Notes on a Nanobody Against Fas Apoptotic Inhibitory Molecule 1

The target was vertebrate Fas apoptotic inhibitory molecule 1, a protein known for protecting cells from Fas-triggered death; the sequence used may be only one domain of it.

Target sequence: MTDLVAVWDVALSDGVHKIEFEHGTTSGKRVVYVDGKEEIRKEWMFKLVGKETFYVGAAKTKATINIDAISGFAYEYTLEINGKSLKKYMEDRSKTTNTWVLHMDGENFRIVLEKDAMDVWCNGKKLETAGEFVDDGTETHFSIGNHDCYIKAVSSGKRKEGIIHTLIVDNREIPEIAS

Starting nanobody: QVQLVESGGGLVQAGDSLRLSCAASGRTDSINVMAWFRQAPGKEREFVAAIIWSGSPTYYADSVRGRFTISKDNAKNTVNLRMNSLKSEDTAIYYCAAGTGFFSPEGRSPEFYDYWGQGTQVTVSS

Here is the predicted structure of the unmutated complex.
Amino acid sequence: MTDLVAVWDVALSDGVHKIEFEHGTTSGKRVVYVDGKEEIRKEWMFKLVGKETFYVGAAKTKATINIDAISGFAYEYTLEINGKSLKKYMEDRSKTTNTWVLHMDGENFRIVLEKDAMDVWCNGKKLETAGEFVDDGTETHFSIGNHDCYIKAVSSGKRKEGIIHTLIVDNREIPEIAS
Amino acid sequence: QVQLVESGGGLVQAGDSLRLSCAASGRTDSINVMAWFRQAPGKEREFVAAIIWSGSPTYYADSVRGRFTISKDNAKNTVNLRMNSLKSEDTAIYYCAAGTGFFSPEGRSPEFYDYWGQGTQVTVSS
């Protein structure tokens, strides 16, 4: 019988990471897996509630699982990322990143733009980029294999709508995924 | 809240190299973009180069691409502009600028930048 009590998906720039948590409500056992790799194993704990802190992804992003009692035999499990609830973290991140997914050369690619750093990630690797101004905006150029890629940034023309980022691969516009 | 001080200007001959430096002080943790602009006599202030403070990307005006290199030292809060193969057309007052917003297409415009230095003169004789 598995003691699996929680599963979370956390989208970071280097990929989507799966966090799995096991909790033994009698033994106090705690096991954390990140992307299938065991990060924490405690077979016996006197305390049945508490926190477990570990790191996720290439940037070693801090994660904390909170174990709280709802009743004498029921528990609530929540995940914090860098001190914020997962929901708040993902909301804040969606304001500062754009993500594209495309299939080419028989392979899936996840491309992430970090707008504060203007860094571009592809499948867990940060890419070398070259930026330039063009008549109606900026272009951030990079390569994936033999494919010529760029992200075009254009002011929307309205203060509230901000900057529109469009991914172009081999002269084809790639739609952004919903977050 | 942020003070910018340029240095390194001077008189040089065409073909020479020159290195400008800009030191930032004050509340520098709010800076997202550092840039160089220049203004020749009788002309508007024009964009030269920008560097993203927290990341890696750099951006250049077409007239200086391949000749100028912008770089930074985050530990010393400095931005440098190495200018190679200087031409008489590069003669101008060079200004350091800092912006607190996310880098945008408006980064070529002086209005994007919140803080400015006093400028340093570069004169290229033929």

The starting design was a single-domain antibody, which usually meets its target through three variable loops, CDR1, CDR2 and CDR3. How it sat on the target was unclear, because the modelling gave no placement that could be trusted. Residues are numbered sequentially along each chain shown. Every structure and every outcome here was computed, not measured: the effects on binding come from a modelled rating of the interface, not from a laboratory test. Each mutant was built on the best design so far, called the reference, and compared with it.

The mutant S54L + Y59K + P105A changed two CDR2 residues and one in CDR3. It ranked worse than the reference, so the starting design was kept. Leucine brought bulk and grease, lysine a positive charge, and alanine a smaller side chain than proline. With no reliable placement before or after, the contacts could not say which mutation mattered.

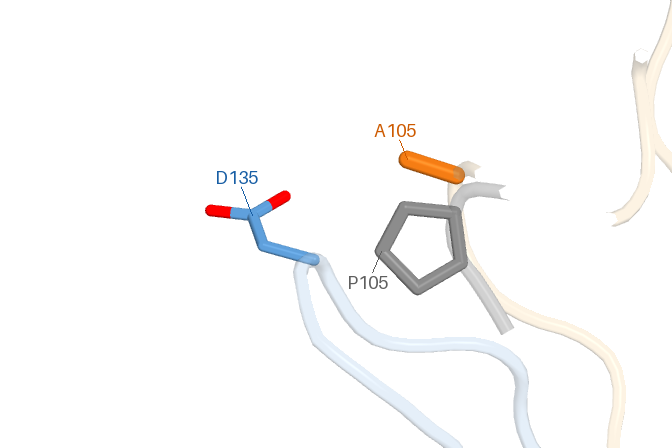
Close-up of P105A near target Asp135, with the old binder laid onto the new pose (old side chain gray, new one orange, target residues blue). Dashes in these pictures mark polar contacts in a single prediction; the text counts only contacts that most of the models share.

The next mutant, T58L + Y59D + R108L, again combined CDR2 and CDR3. The modelled interface deteriorated, and the reference did not change. Tyr59 lost its aromatic ring to a small acid, while Arg108 gave up its positive charge for a greasy side chain. Here too the placement was uncertain, and no cause could be assigned.

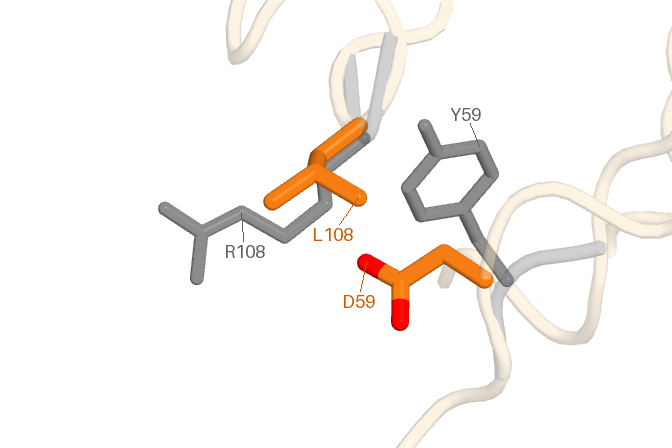
Close-up of Y59D and R108L, with the old binder laid onto the new pose and no target residue close enough to be drawn.

S54G + Y59R + R108S followed at similar positions. This mutant ranked lower, leaving the starting design as the reference. The mutations removed a hydroxyl at 54, put a positive charge at 59 and took one away at 108. Without a dependable pose, none of these changes could be tied to a target residue.

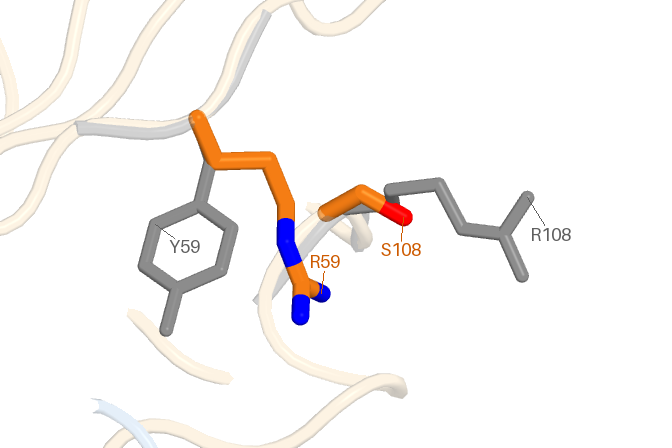
Close-up of Y59R and R108S, with the old binder laid onto the new pose and no target residue close enough to be drawn.

F103P was a single mutation in CDR3, replacing a large aromatic side chain with a compact, rigid one. On its own it ranked worse, and Phe103 stayed in the reference. The effect belonged to this mutation alone, but its mechanism stayed hidden, since neither version had a trustworthy pose.

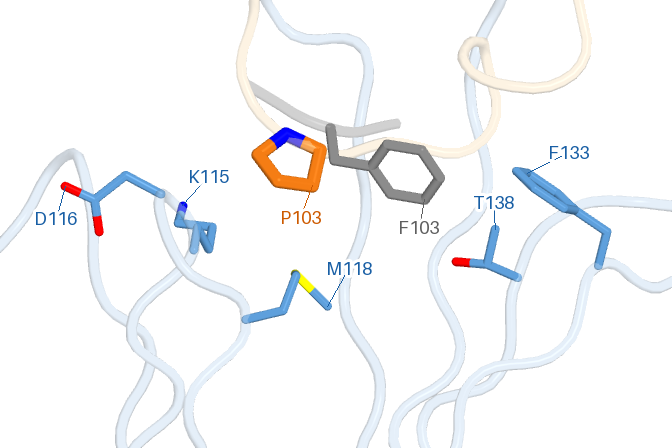
Close-up of F103P with target residues Lys115, Asp116, Met118, Phe133 and Thr138.

N32F + F103P + P105K joined a CDR1 mutation to two in CDR3. The mutant ranked far better, and all three mutations passed into the new reference. A confident pose now appeared. The binder's Phe32 lay against target Met118, Pro103 against target Phe133, and Lys105 beside target Asp135. Greasy surfaces meeting, and a positive charge near a negative one, probably helped. F103P had not been enough alone, but the gain could not be divided among the three.

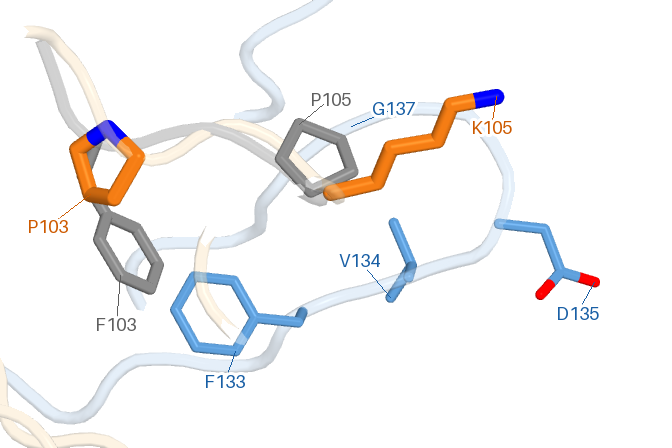
Close-up of P105K and F103P with target residues Phe133, Val134, Asp135 and Gly137, the old binder laid onto the new pose.

S54H + P57S + Y59I altered three CDR2 residues. It ranked worse, and the reference was retained. Ser54 had hydrogen-bonded through its side chain to the backbone of target Ala117; His54 made no lasting contact. Pro57 had rested on target Met118, Thr129, Ala130 and Gly131, whereas Ser57 hydrogen-bonded to Thr140. Ile59 kept the neighbors of Tyr59: Gly131, Glu132 and Phe133. The whole pose also shifted, and Phe32 left Met118. Lost greasy contact may have contributed, but the mutations could not be separated.

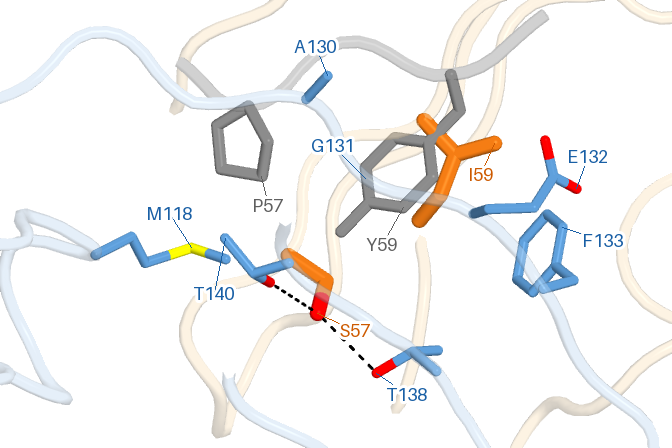
Close-up of Y59I and P57S with target residues Met118, Ala130, Gly131, Glu132, Phe133, Thr138 and Thr140.

S56T + Y59H + F102W touched CDR2 twice and CDR3 once. The modelled interface deteriorated sharply, and none of the mutations was kept. In the reference, Phe102 nestled among target Met118, Thr138, Ala153 and Ile163, while Ser56 only grazed the target. The mutant had no confident pose. Tryptophan is bulkier than phenylalanine and may have fitted poorly, though the other mutations could equally be to blame.

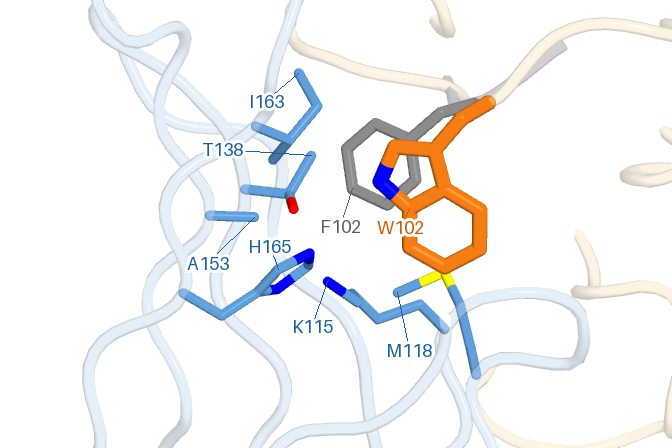
Close-up of F102W with target residues Lys115, Met118, Thr138, Ala153, Ile163 and His165, the variant laid onto the earlier design's pose.

F32Y + K105G + G107Y spanned CDR1 and CDR3. It ranked far worse, so Phe32, Lys105 and Gly107 stayed. Phe32 had covered target Met118, Lys105 had sat by target Asp135, and Gly107 had lightly met target Phe133. The mutant's pose could not be trusted. K105G removed a positive charge facing an acid, a plausible loss, but one that could not be isolated here.

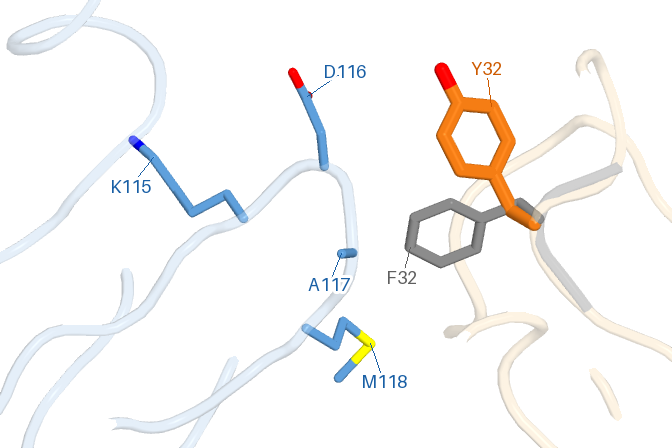
Close-up of F32Y with target residues Lys115, Asp116, Ala117 and Met118, the variant laid onto the earlier design's pose.

With S56T + F102M + G107Q, CDR2 and CDR3 changed together. This mutant also ranked far lower, and the reference stood. Met102 was still greasy but no longer aromatic, and Gln107 put a polar side chain where glycine had passed close to target Phe133. Confidence in the pose was lost again. A less suitable fit at 102 was possible, but the grouped mutations left that unproven.

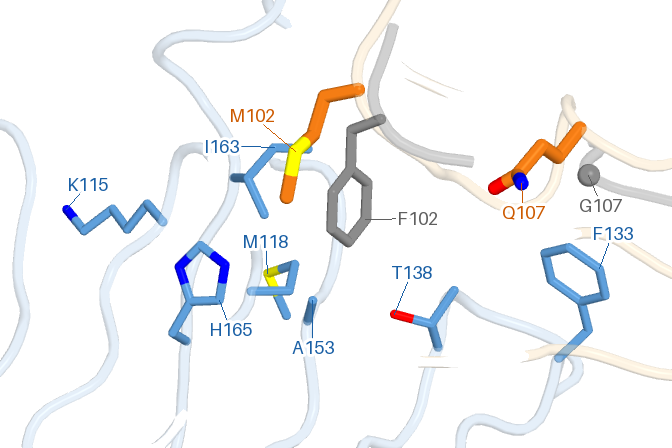
Close-up of F102M and G107Q with target residues Lys115, Met118, Phe133, Thr138, Ala153, Ile163 and His165.

F32N was a lone mutation in CDR1, restoring the starting residue. The mutant ranked far worse, and Phe32 was kept. Phe32 had lain against target Met118; with Asn32 the confident pose vanished. A small polar side chain probably matched greasy Met118 poorly. Because nothing else changed, the predicted loss could be assigned to this position.

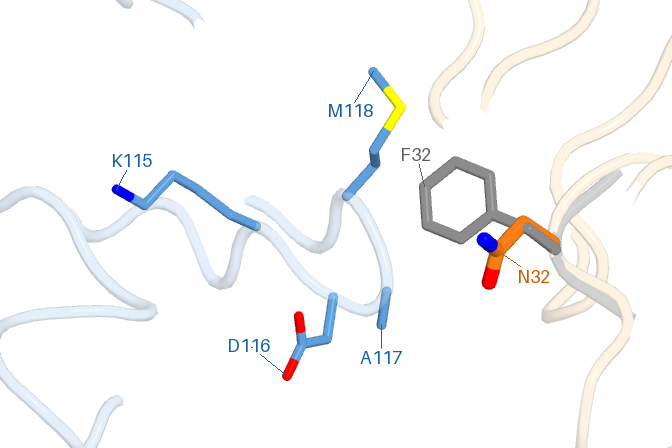
Close-up of F32N with target residues Lys115, Asp116, Ala117 and Met118, the variant laid onto the earlier design's pose.

S56V, in CDR2, was also tested alone. It ranked worse, and Ser56 remained in the reference. Val56 did gain a hydrogen bond from its backbone to target Asp119. Nearby, however, Ser54 lost its hydrogen bond to the backbone of target Ala117, and Pro57 no longer touched target Gly131. These mixed changes did not fully explain the result.

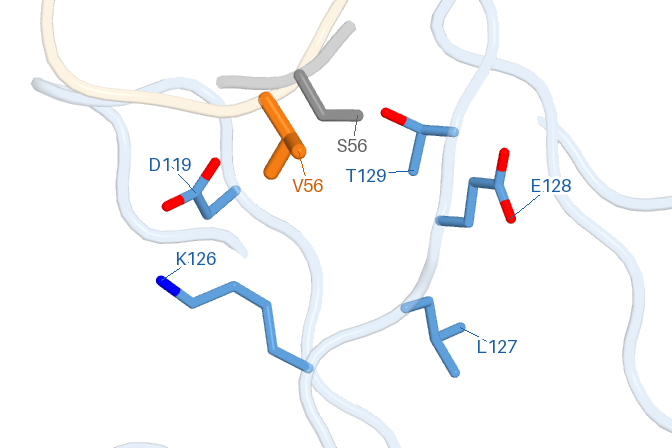
Close-up of S56V with target residues Asp119, Lys126, Leu127, Glu128 and Thr129.

P57V replaced one compact, nonpolar CDR2 residue with another. The mutant ranked better, and Val57 joined the reference. Val57 kept its contact with target Met118 and gained Thr140, while giving up Thr129, Ala130 and Gly131. Binder Ile52 now reached target Ala117, and Ser56 hydrogen-bonded to Asp119 through both backbone and side chain. Ser54 lost its bond to Ala117, so that loss alone did not decide rank. The new polar contacts at Asp119 may have tipped the balance.

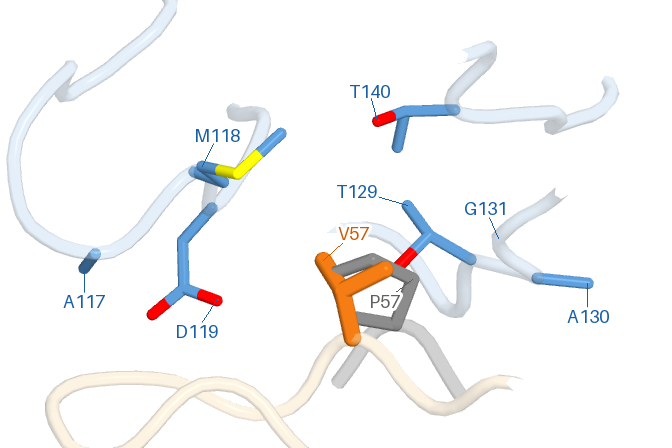
Close-up of P57V with target residues Ala117, Met118, Asp119, Thr129, Ala130, Gly131 and Thr140.

V33L + R108L + S109R combined CDR1 with CDR3. The modelled interface improved, and all three mutations were carried forward. Leu33 now met target Phe133, which Val33 had not steadily touched. Arg108 had packed there and hydrogen-bonded to its backbone; Leu108 kept only the packing. Arg109, like Ser109, made no steady contact. Elsewhere, Ser54 bonded to the backbone of target Asp116, and Lys105 also reached Val134. More greasy contact around Phe133 probably helped, but no single mutation earned the credit.

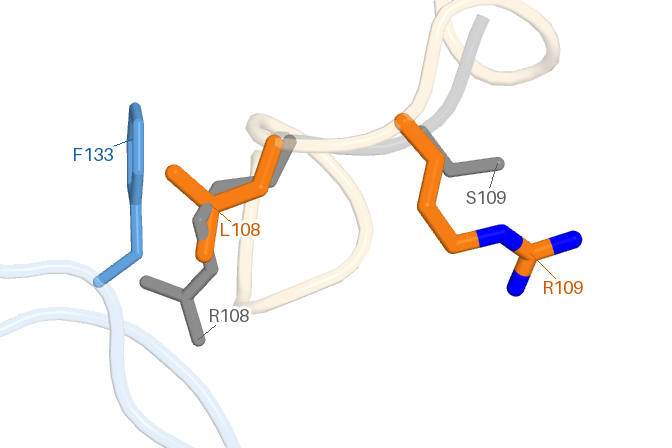
Close-up of R108L and S109R with target residue Phe133.

L33F + A50T + G55L enlarged one CDR1 side chain and two in CDR2. It ranked far worse, and the reference was unchanged. Leu33 had packed against target Phe133, Ala50 had just reached the same residue, and Gly55 had skirted target Ala117 and Asp119. No confident pose survived. Crowding was a reasonable suspicion, as every new side chain was larger, but the culprit was unknown.

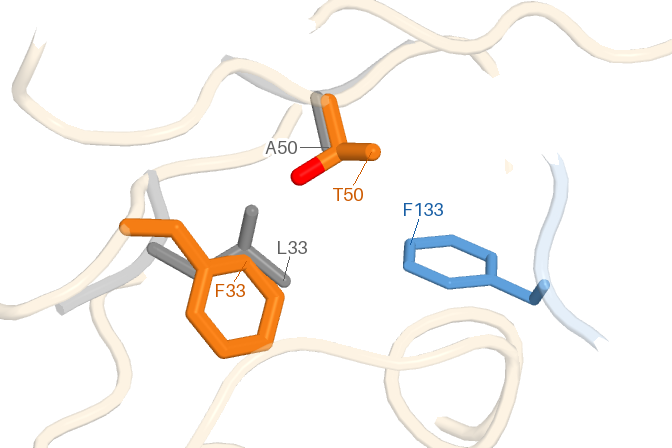
Close-up of L33F and A50T with target residue Phe133, the variant laid onto the earlier design's pose.

Y59L + F102E + S104Y changed CDR2 once and CDR3 twice. The mutant ranked far worse, and the reference held. Tyr59 had covered target Gly131, Glu132 and Phe133; Phe102 had sat among Met118, Thr138, Ala153, Ser155, Lys160 and Ile163; Ser104 had met Gly137. The pose was no longer reliable. Glu102 put a negative charge among largely greasy neighbors, a likely problem, though not an isolated one.

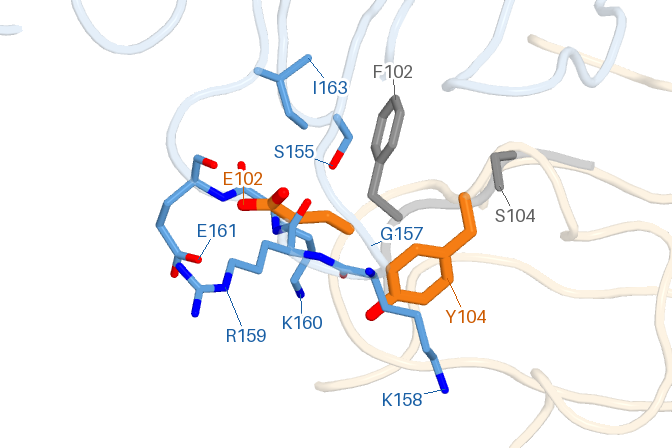
Close-up of F102E and S104Y with target residues Ser155, Gly157, Lys158, Arg159, Lys160, Glu161 and Ile163, the variant laid onto the earlier design's pose.

The overall best was therefore the mutant that added V33L + R108L + S109R, on top of N32F + F103P + P105K and P57V. It ranked far better than the starting design, with a confident predicted interface.

Final design: QVQLVESGGGLVQAGDSLRLSCAASGRTDSIFLMAWFRQAPGKEREFVAAIIWSGSVTYYADSVRGRFTISKDNAKNTVNLRMNSLKSEDTAIYYCAAGTGFPSKEGLRPEFYDYWGQGTQVTVSS

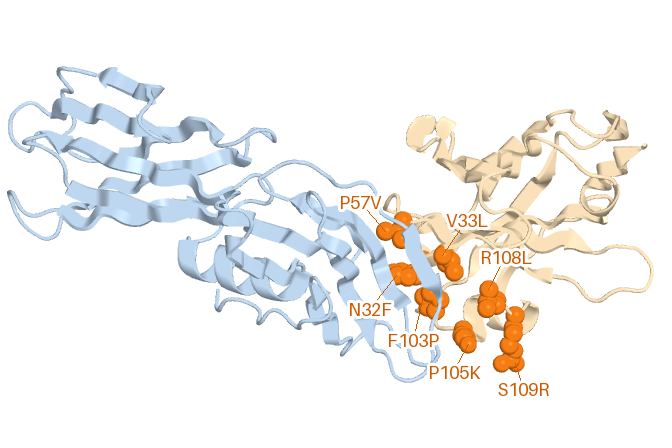
The whole final complex, with the target pale blue, the binder pale orange and the side chains that differ from the start shown as orange spheres.

What did this target want from a binder? The predictions favored a greasy core ringed by matched charges. At 32, phenylalanine suited target Met118, and asparagine was clearly disfavored. At 102, phenylalanine filled the pocket around Met118, Ala153 and Ile163; tryptophan, methionine and glutamate all appeared in mutants that fell far behind, though never alone. Around target Phe133, the predictions favored leucine at 33 and 108, proline at 103 and tyrosine at 59, with the caution that these leucines arrived together and that proline at 103 did not help by itself in the starting design.

At 57, valine was preferred to proline in a direct comparison. At 56, serine was the safer choice: valine alone ranked worse, and threonine appeared only in failing combinations. Serine at 54 could hydrogen-bond to the target's backbone, and its replacements ranked worse, always in company.

Charge mattered at the rim. Lys105 formed a salt bridge with target Asp135, Arg65 with Glu132, and Asp114 with Lys158; of these, only position 105 was varied. The predictions advised against polar or charged side chains facing the greasy core, and urged caution with added bulk at 33, 50 and 55, where the evidence came from one combined mutant. Whether any of these designs really binds remains unknown.